The target is a DUF3575 domain-containing protein from Bacteroidota, or possibly one domain of it. The binding site centres on two strands and the loop that joins them, flanked by other loops and a short helical stretch.

Target sequence: MIPVLLFTVSTLALAQESAQSDKTKLNAGCTFSLNSNGISSIPSFSLGAPAIIAAPSFTLGRFNYEPVLAYDLDIQPWFIDNWFRYKIVDKQRFEFRTGVNFSMYFSDYKLPDETVLQGQRYWVAEFTAIYKPSSASYLSGACWIDRGQDAGTIDGLYFSIMGERSEIGIGKSFLLAANLHLFYIDYNGNNDGLFISPKLTTSLKNKPFALFFHVIQAITGNITPFPGFSWNMGIAYSL

Starting 75-residue minibinder: SRKSKSQQASLNRFKERFGGKSGPDVEEAERLFREYFELEDAPDADSPENRRRRAELARRIKAIFRRHLKWLKRR

Computed backbone of the complex, before any changes:
Amino acid sequence: MIPVLLFTVSTLALAQESAQSDKTKLNAGCTFSLNSNGISSIPSFSLGAPAIIAAPSFTLGRFNYEPVLAYDLDIQPWFIDNWFRYKIVDKQRFEFRTGVNFSMYFSDYKLPDETVLQGQRYWVAEFTAIYKPSSASYLSGACWIDRGQDAGTIDGLYFSIMGERSEIGIGKSFLLAANLHLFYIDYNGNNDGLFISPKLTTSLKNKPFALFFHVIQAITGNITPFPGFSWNMGIAYSL
Amino acid sequence: SRKSKSQQASLNRFKERFGGKSGPDVEEAERLFREYFELEDAPDADSPENRRRRAELARRIKAIFRRHLKWLKRR
């Protein structure tokens, strides 16, 4: 389960980008971000350290390949996602899509006398509905079903609602986007939590740079220890 | 210390991921880490006997983790 995409500029870009692609031409893009803190909706998958994320996007018609490459500042891997998505319904104001993710998640174990890096594999199924009342707003709901493929992996369910309003002018040079994400996770059938995660993004008009800040606040649940509050600030560059 | 905080975080992650199906190994790892930290903080931490015991504990902890970490990589 790799929900980190929901907290970065790349998650935002992926939702908007996929709605507008040319069916007969390969469209490609990439968002890079530098993050003060690698945080995840599943607390034990958080990096807890500064992170670099690259999120390429390749679109051909209704099909999307959307990998995510995430590393710490020493270029040690945090996670790698391979999202394959297909738009079942692709209307001007409404999209319904499904997807599958081949992902690998990496964890450090600091032992006496050595550090050990473990990689764990996941398959994730995704179903997403997106309502787009304008070019500058959306409301979406999603479900992820995660299945771990290695010993000690977490099987999970994830349900979310996300809303965004973008292109809010501040003065003559800046744009603001406000995003709110409410999500429920349940992993291993006995650890669940409800979370709220606001994100603010500011950018210069007609420039590829953005500054963002987002938080994850646990509202309730039985995850132990209780996740509480986490935050991240970063800079993104989009091609 | 920063080193022991990092090691405690690793133990906590191990407990979270393996505690259900590998509970006895998790409990043993926790006991071994507890003894390791106690010896590290003891007045005789620099004695040959203390260092030898900590080395033994480190080997045992490593053996437990290697039984469970399929994608093991040294650093």

All structures and binding changes here are computed, not measured in the lab. Every swap is made in the binder and compared with the current lead, initially the starting design.

## Trial 1

S10A+F14Y+K62L alters S10, which hydrogen-bonds to the target's K110 backbone, F14, which grazes target Y109, and K62, which salt-bridges target E114. The variant's affinity is estimated to be far below the current lead's. No reliable complex emerges. Losing polar contacts may contribute, but the swaps cannot be separated.

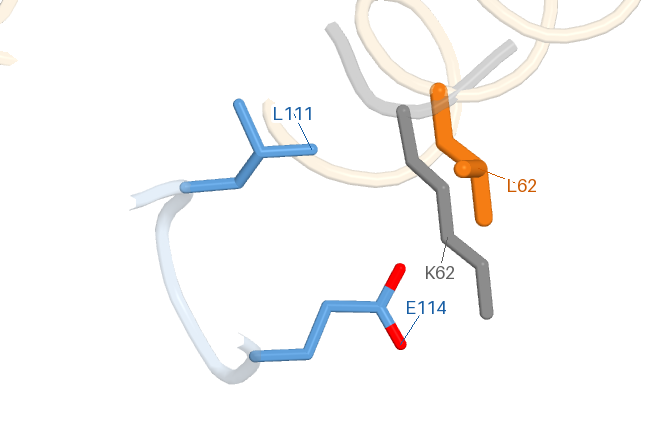
K62L overlaid on the earlier pose near target L111 and E114, with the old side chain gray, the new one orange and target residues blue. Only one of the repeated predictions is pictured each time, with dashes for its possible hydrogen bonds; the description keeps to bonds found in a majority of the models.

## Trial 2

In F14Y+Y36D+R75L, F14 skims target Y109, Y36 rests on target P112, and R75 hydrogen-bonds to target Q76 and the T115 backbone. The combination is likely very detrimental to binding. Its placement is uncertain; aspartate plausibly covers proline poorly, and leucine cannot form side-chain hydrogen bonds.

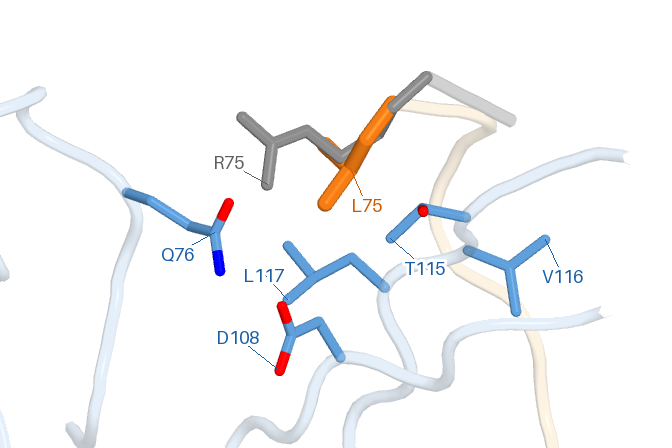
R75L with target Q76, D108 and T115 to L117.

## Trial 3

R13F+F14I+W71F replaces R13, which lies against target S107 and Y109 and bonds to the D108 backbone. F14 and W71 only brush target Y109 and L117, respectively. In short, predicted binding is much worse. Without a dependable model of the complex, the cause remains open.

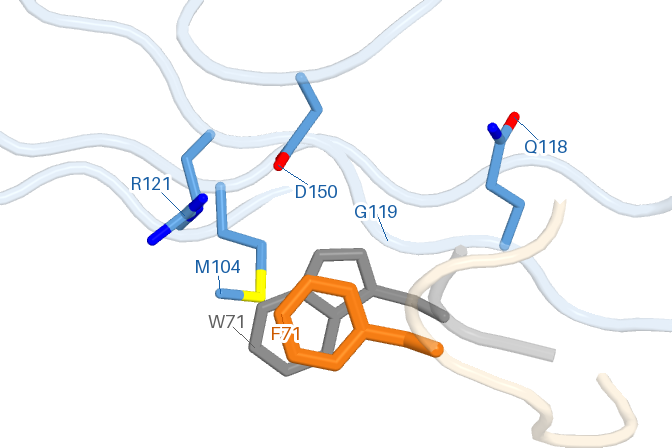
W71F overlaid on the earlier pose near target M104, Q118, G119, R121 and D150.

## Trial 4

R17I removes an arginine that hydrogen-bonds to target S107, Q120 and the S44 backbone while touching F45 and G152. The swap is predicted to render the binder far less potent. No clear binding mode remains, probably because short, nonpolar isoleucine cannot link these polar groups.

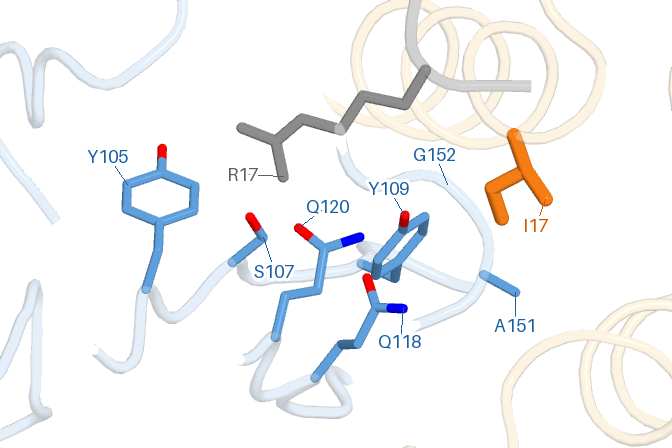
R17I amid target residues including S107, Q120 and G152.

## Trial 5

F18Y+W71F changes F18, which sits against target A151 and G152, and W71, at the edge of target L117. Calculations indicate that the pair favors complex formation, and it becomes the current lead.

Y18 keeps the ring contacts and adds hydrogen bonds to target Q118 and the A151 backbone, while F71 meets target V116. Binder R66 takes over the salt bridge to target E114 from K62. The added hydroxyl plausibly helps, though neither swap is tested alone.

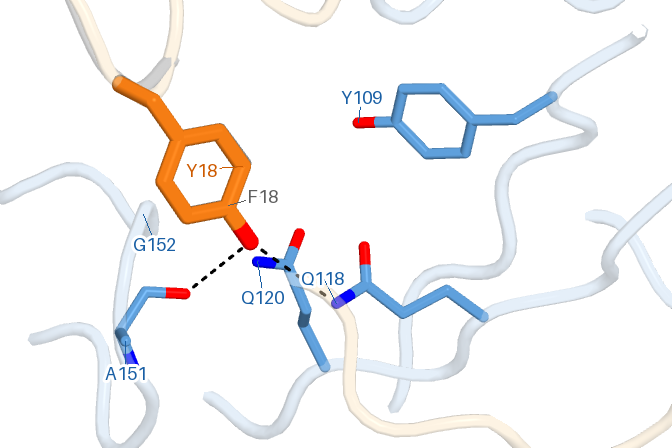
F18Y with target Y109, Q118, Q120, A151 and G152.

## Trial 6

I61T+R66N+K73E alters I61, which contacts target P112, R66, which salt-bridges target E114, and K73, whose backbone pairs with target L117. The variant is expected to grip far more loosely than the current lead.

T61 still reaches P112, but N66 and E73 make no lasting contact. The lost salt bridge and strand pairing may outweigh new hydrogen bonds from binder Q7 and Y18.

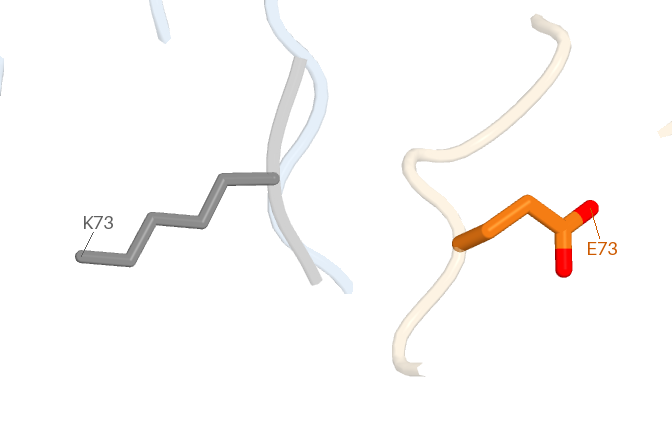
K73E with the old binder overlaid on the new pose and no target residue close enough to draw.

## Trial 7

In R13L+K62E, R13 bonds to the target's S44 and D108 backbones and touches S107 and Y109. K62 now salt-bridges target D113 and touches E114. Estimated affinity is higher than the current lead's, and both swaps are carried forward.

L13 lies against target Y109. E62 contacts target L111, D113 and E114 and bonds to the D113 backbone, despite sharing the charge of both acids. Leucine against an aromatic ring may compensate, but the contacts do not clearly explain the gain.

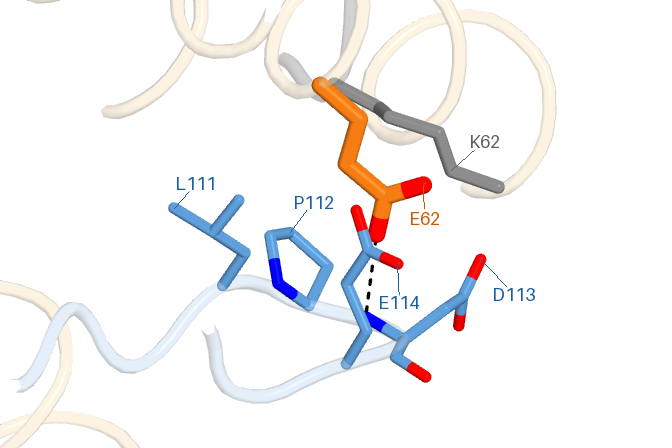
K62E beside target L111 to E114.

## Trial 8

E16Q+E62F+R74T replaces E16, which bonds to target S44 and touches Y187, E62, which bonds to the target's D113 backbone, and R74, which salt-bridges target E114. The set is likely to harm binding severely.

Q16 disengages, F62 touches target L111 and E114, and T74 only skims the strand. Binder R66 also loses its bridge to E114, and binder L72 its backbone pairing with target L117. These polar losses together could explain the drop.

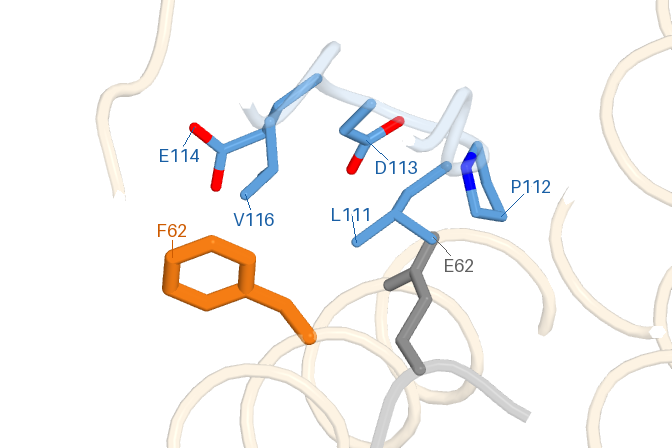
E62F beside target L111 to E114 and V116.

## Trial 9

E16Q+Y18E+K70L alters E16, bonded to target S44, Y18, bonded to target Q118 and A151, and K70, which salt-bridges target D150 but lies near R121. The predicted result is, simply put, much worse. The binder cannot be placed reliably. Losing the Y18 ring is one possible cause, and the shared E16Q is another.

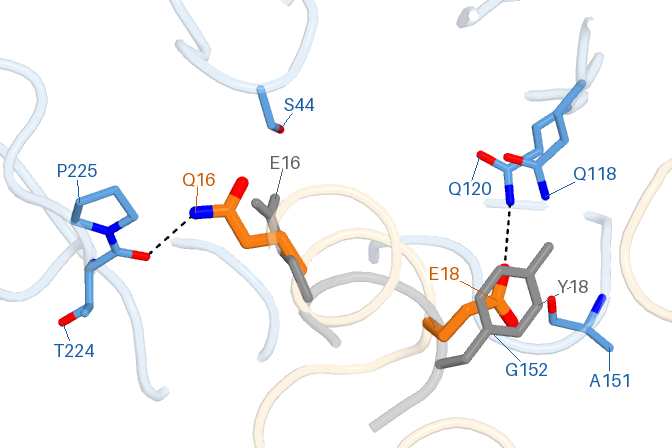
Y18E and E16Q near target residues including S44, Q118, Q120 and A151.

## Trial 10

E62R+L72Y+K73Y changes E62, beside the target's acidic D113 and E114, and L72 and K73, which both pair with the target's L117 backbone. L72 also touches target F106. The swaps are predicted to make the binder more potent, and this variant becomes the current lead.

R62 salt-bridges target D113, Y72 rests on target V116 and Q118, and Y73 covers L117 while keeping the backbone bond. Relief of charge repulsion and aromatic cover of the strand may both contribute.

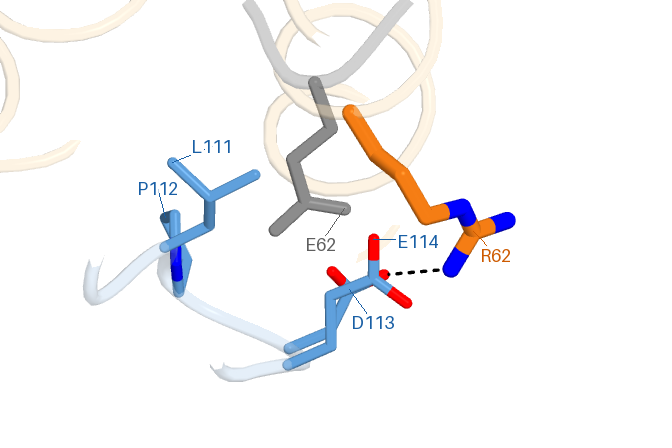
E62R beside target L111 to E114.

## Trial 11

F33H+R62G replaces F33, which lies on target P112, and R62, the partner of target D113. Calculations indicate that the pair strongly disfavors complex formation. No trustworthy arrangement is found. Histidine is a more polar neighbor for proline, and glycine both removes the salt bridge and may loosen helix 3.

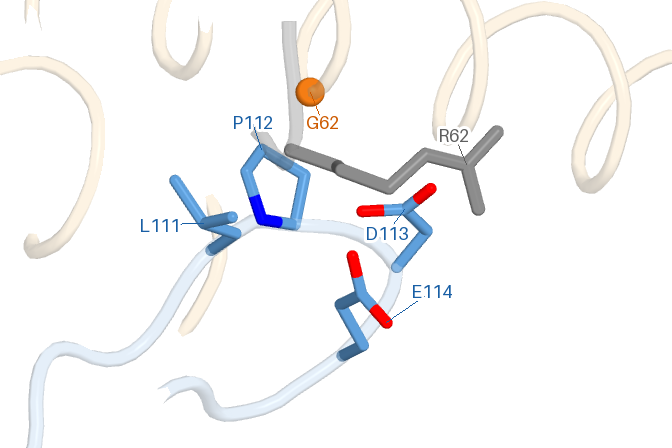
R62G beside target L111 to E114.

## Trial 12

In A58P+R75K, A58 sits against target P112 and D113, while R75 salt-bridges target D108 and bonds to Q76 and the T115 backbone. The modelled grip is far weaker than the current lead's. The complex is poorly defined. Proline may distort helix 3, and lysine may not reproduce arginine's contacts.

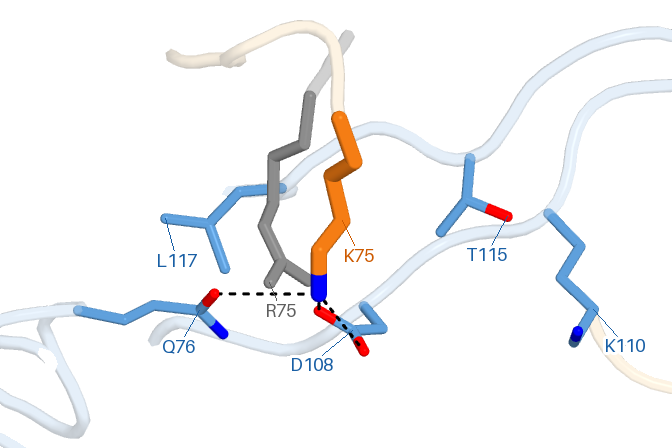
R75K with target Q76, D108, K110, T115 and L117.

## Trial 13

Q7K+R59E alters Q7, which touches target P112, and R59, which grazes target D113. Affinity is estimated to fall far below the current lead's.

K7 still meets P112, E59 has no stable contact, and binder S6 leaves target K110. These small changes hardly explain the drop, although K7 near K110 and E59 near D113 could bring repulsion.

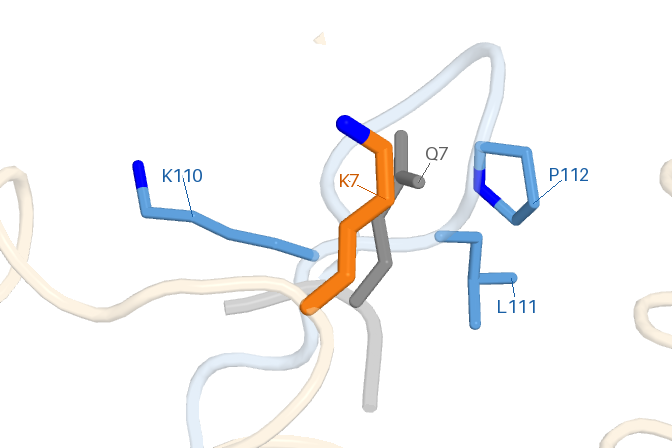
Q7K beside target K110, L111 and P112.

## Trial 14

L69Q changes a leucine nestled against target Y109, V116 and Q118. The swap is likely to be highly detrimental to binding. No convincing complex forms, suggesting that a polar amide suits this largely hydrophobic patch poorly.

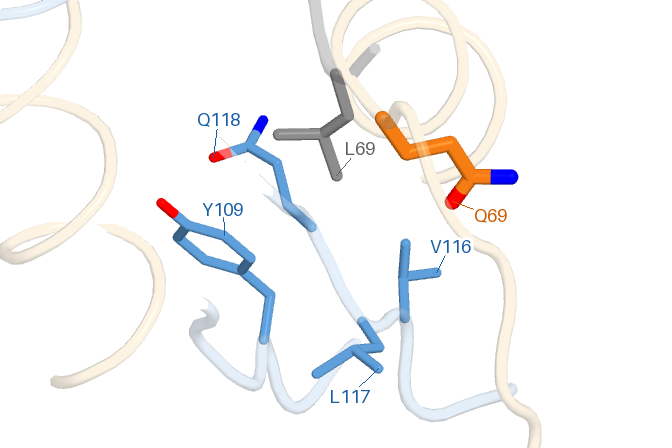
L69Q with target Y109 and V116 to Q118.

## Trial 15

Q7M+R62K+K70E replaces Q7, against target P112, R62, salt-bridged to target D113, and K70, now only brushing target Q118 and G119. In brief, binding is predicted to be far worse. The binder's position is unresolved, and so is the cause, since earlier leads accommodate lysine at 62.

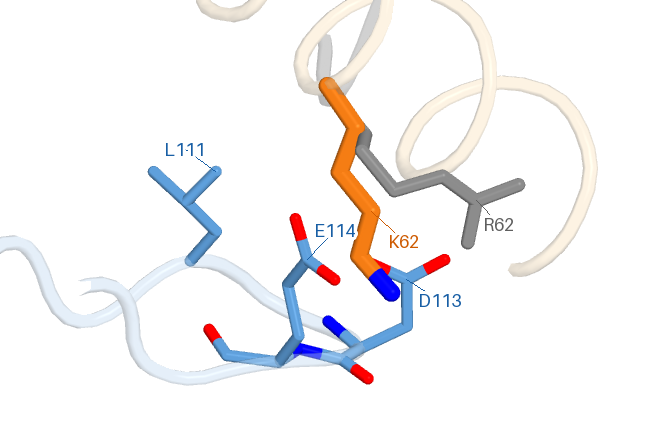
R62K overlaid on the earlier pose near target L111, D113 and E114.

## Trial 16

L69F again changes the leucine against target Y109, V116 and Q118. The swap is predicted to increase potency and is retained.

F69 keeps the same partners, although binder S10 loses some contact with target K110 and binder K70 approaches the like-charged target R121. A larger nonpolar side chain probably fills the patch better, consistent with the glutamine result.

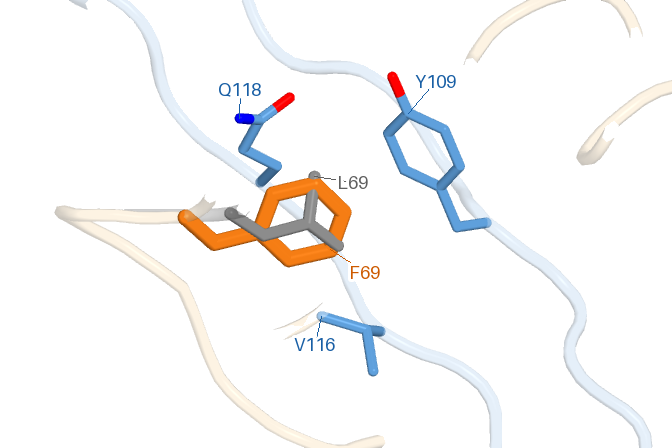
L69F with target Y109, V116 and Q118.

## Final design

The best design carries R13L+F18Y+K62R+L69F+W71F+L72Y+K73Y. It has a confidently modelled interface and is predicted to bind far better than the starting design.

Final sequence: SRKSKSQQASLNLFKERYGGKSGPDVEEAERLFREYFELEDAPDADSPENRRRRAELARRIRAIFRRHFKFYYRR

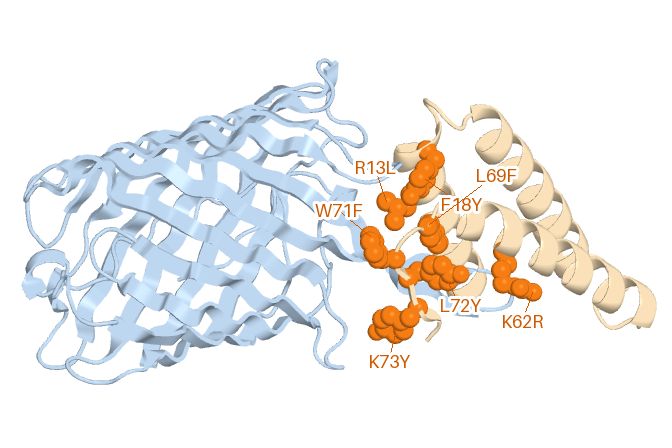
The final complex, with the target pale blue, the binder pale orange and side chains that differ from the start as orange spheres.

## What the target wants

Single swaps give the clearest guidance. The predictions favor arginine at binder position 17, linking target S44, S107 and Q120, and a large hydrophobic residue at 69, against target Y109 and V116. There, phenylalanine ranks above leucine, and glutamine far below.

Combined swaps and modelled contacts give more tentative support to tyrosine at 18, bonding to target Q118 and A151, and leucine at 13, against target Y109. They also favor nonpolar cover of target P112 from binder positions 33, 36, 58 and 61, and aromatics at 71 to 73, on a strand paired with the target's L117 and G119 backbones. Arginines at 62, 66, 74 and 75 complement the target's acidic D113, E114 and D108, although 62 also tolerates glutamate.

The predictions argue against stripping the hydrogen bonds at 17 or making 69 polar and, less firmly, against breaking the strand pairing, losing the salt bridges to target E114, or putting proline or glycine into helix 3.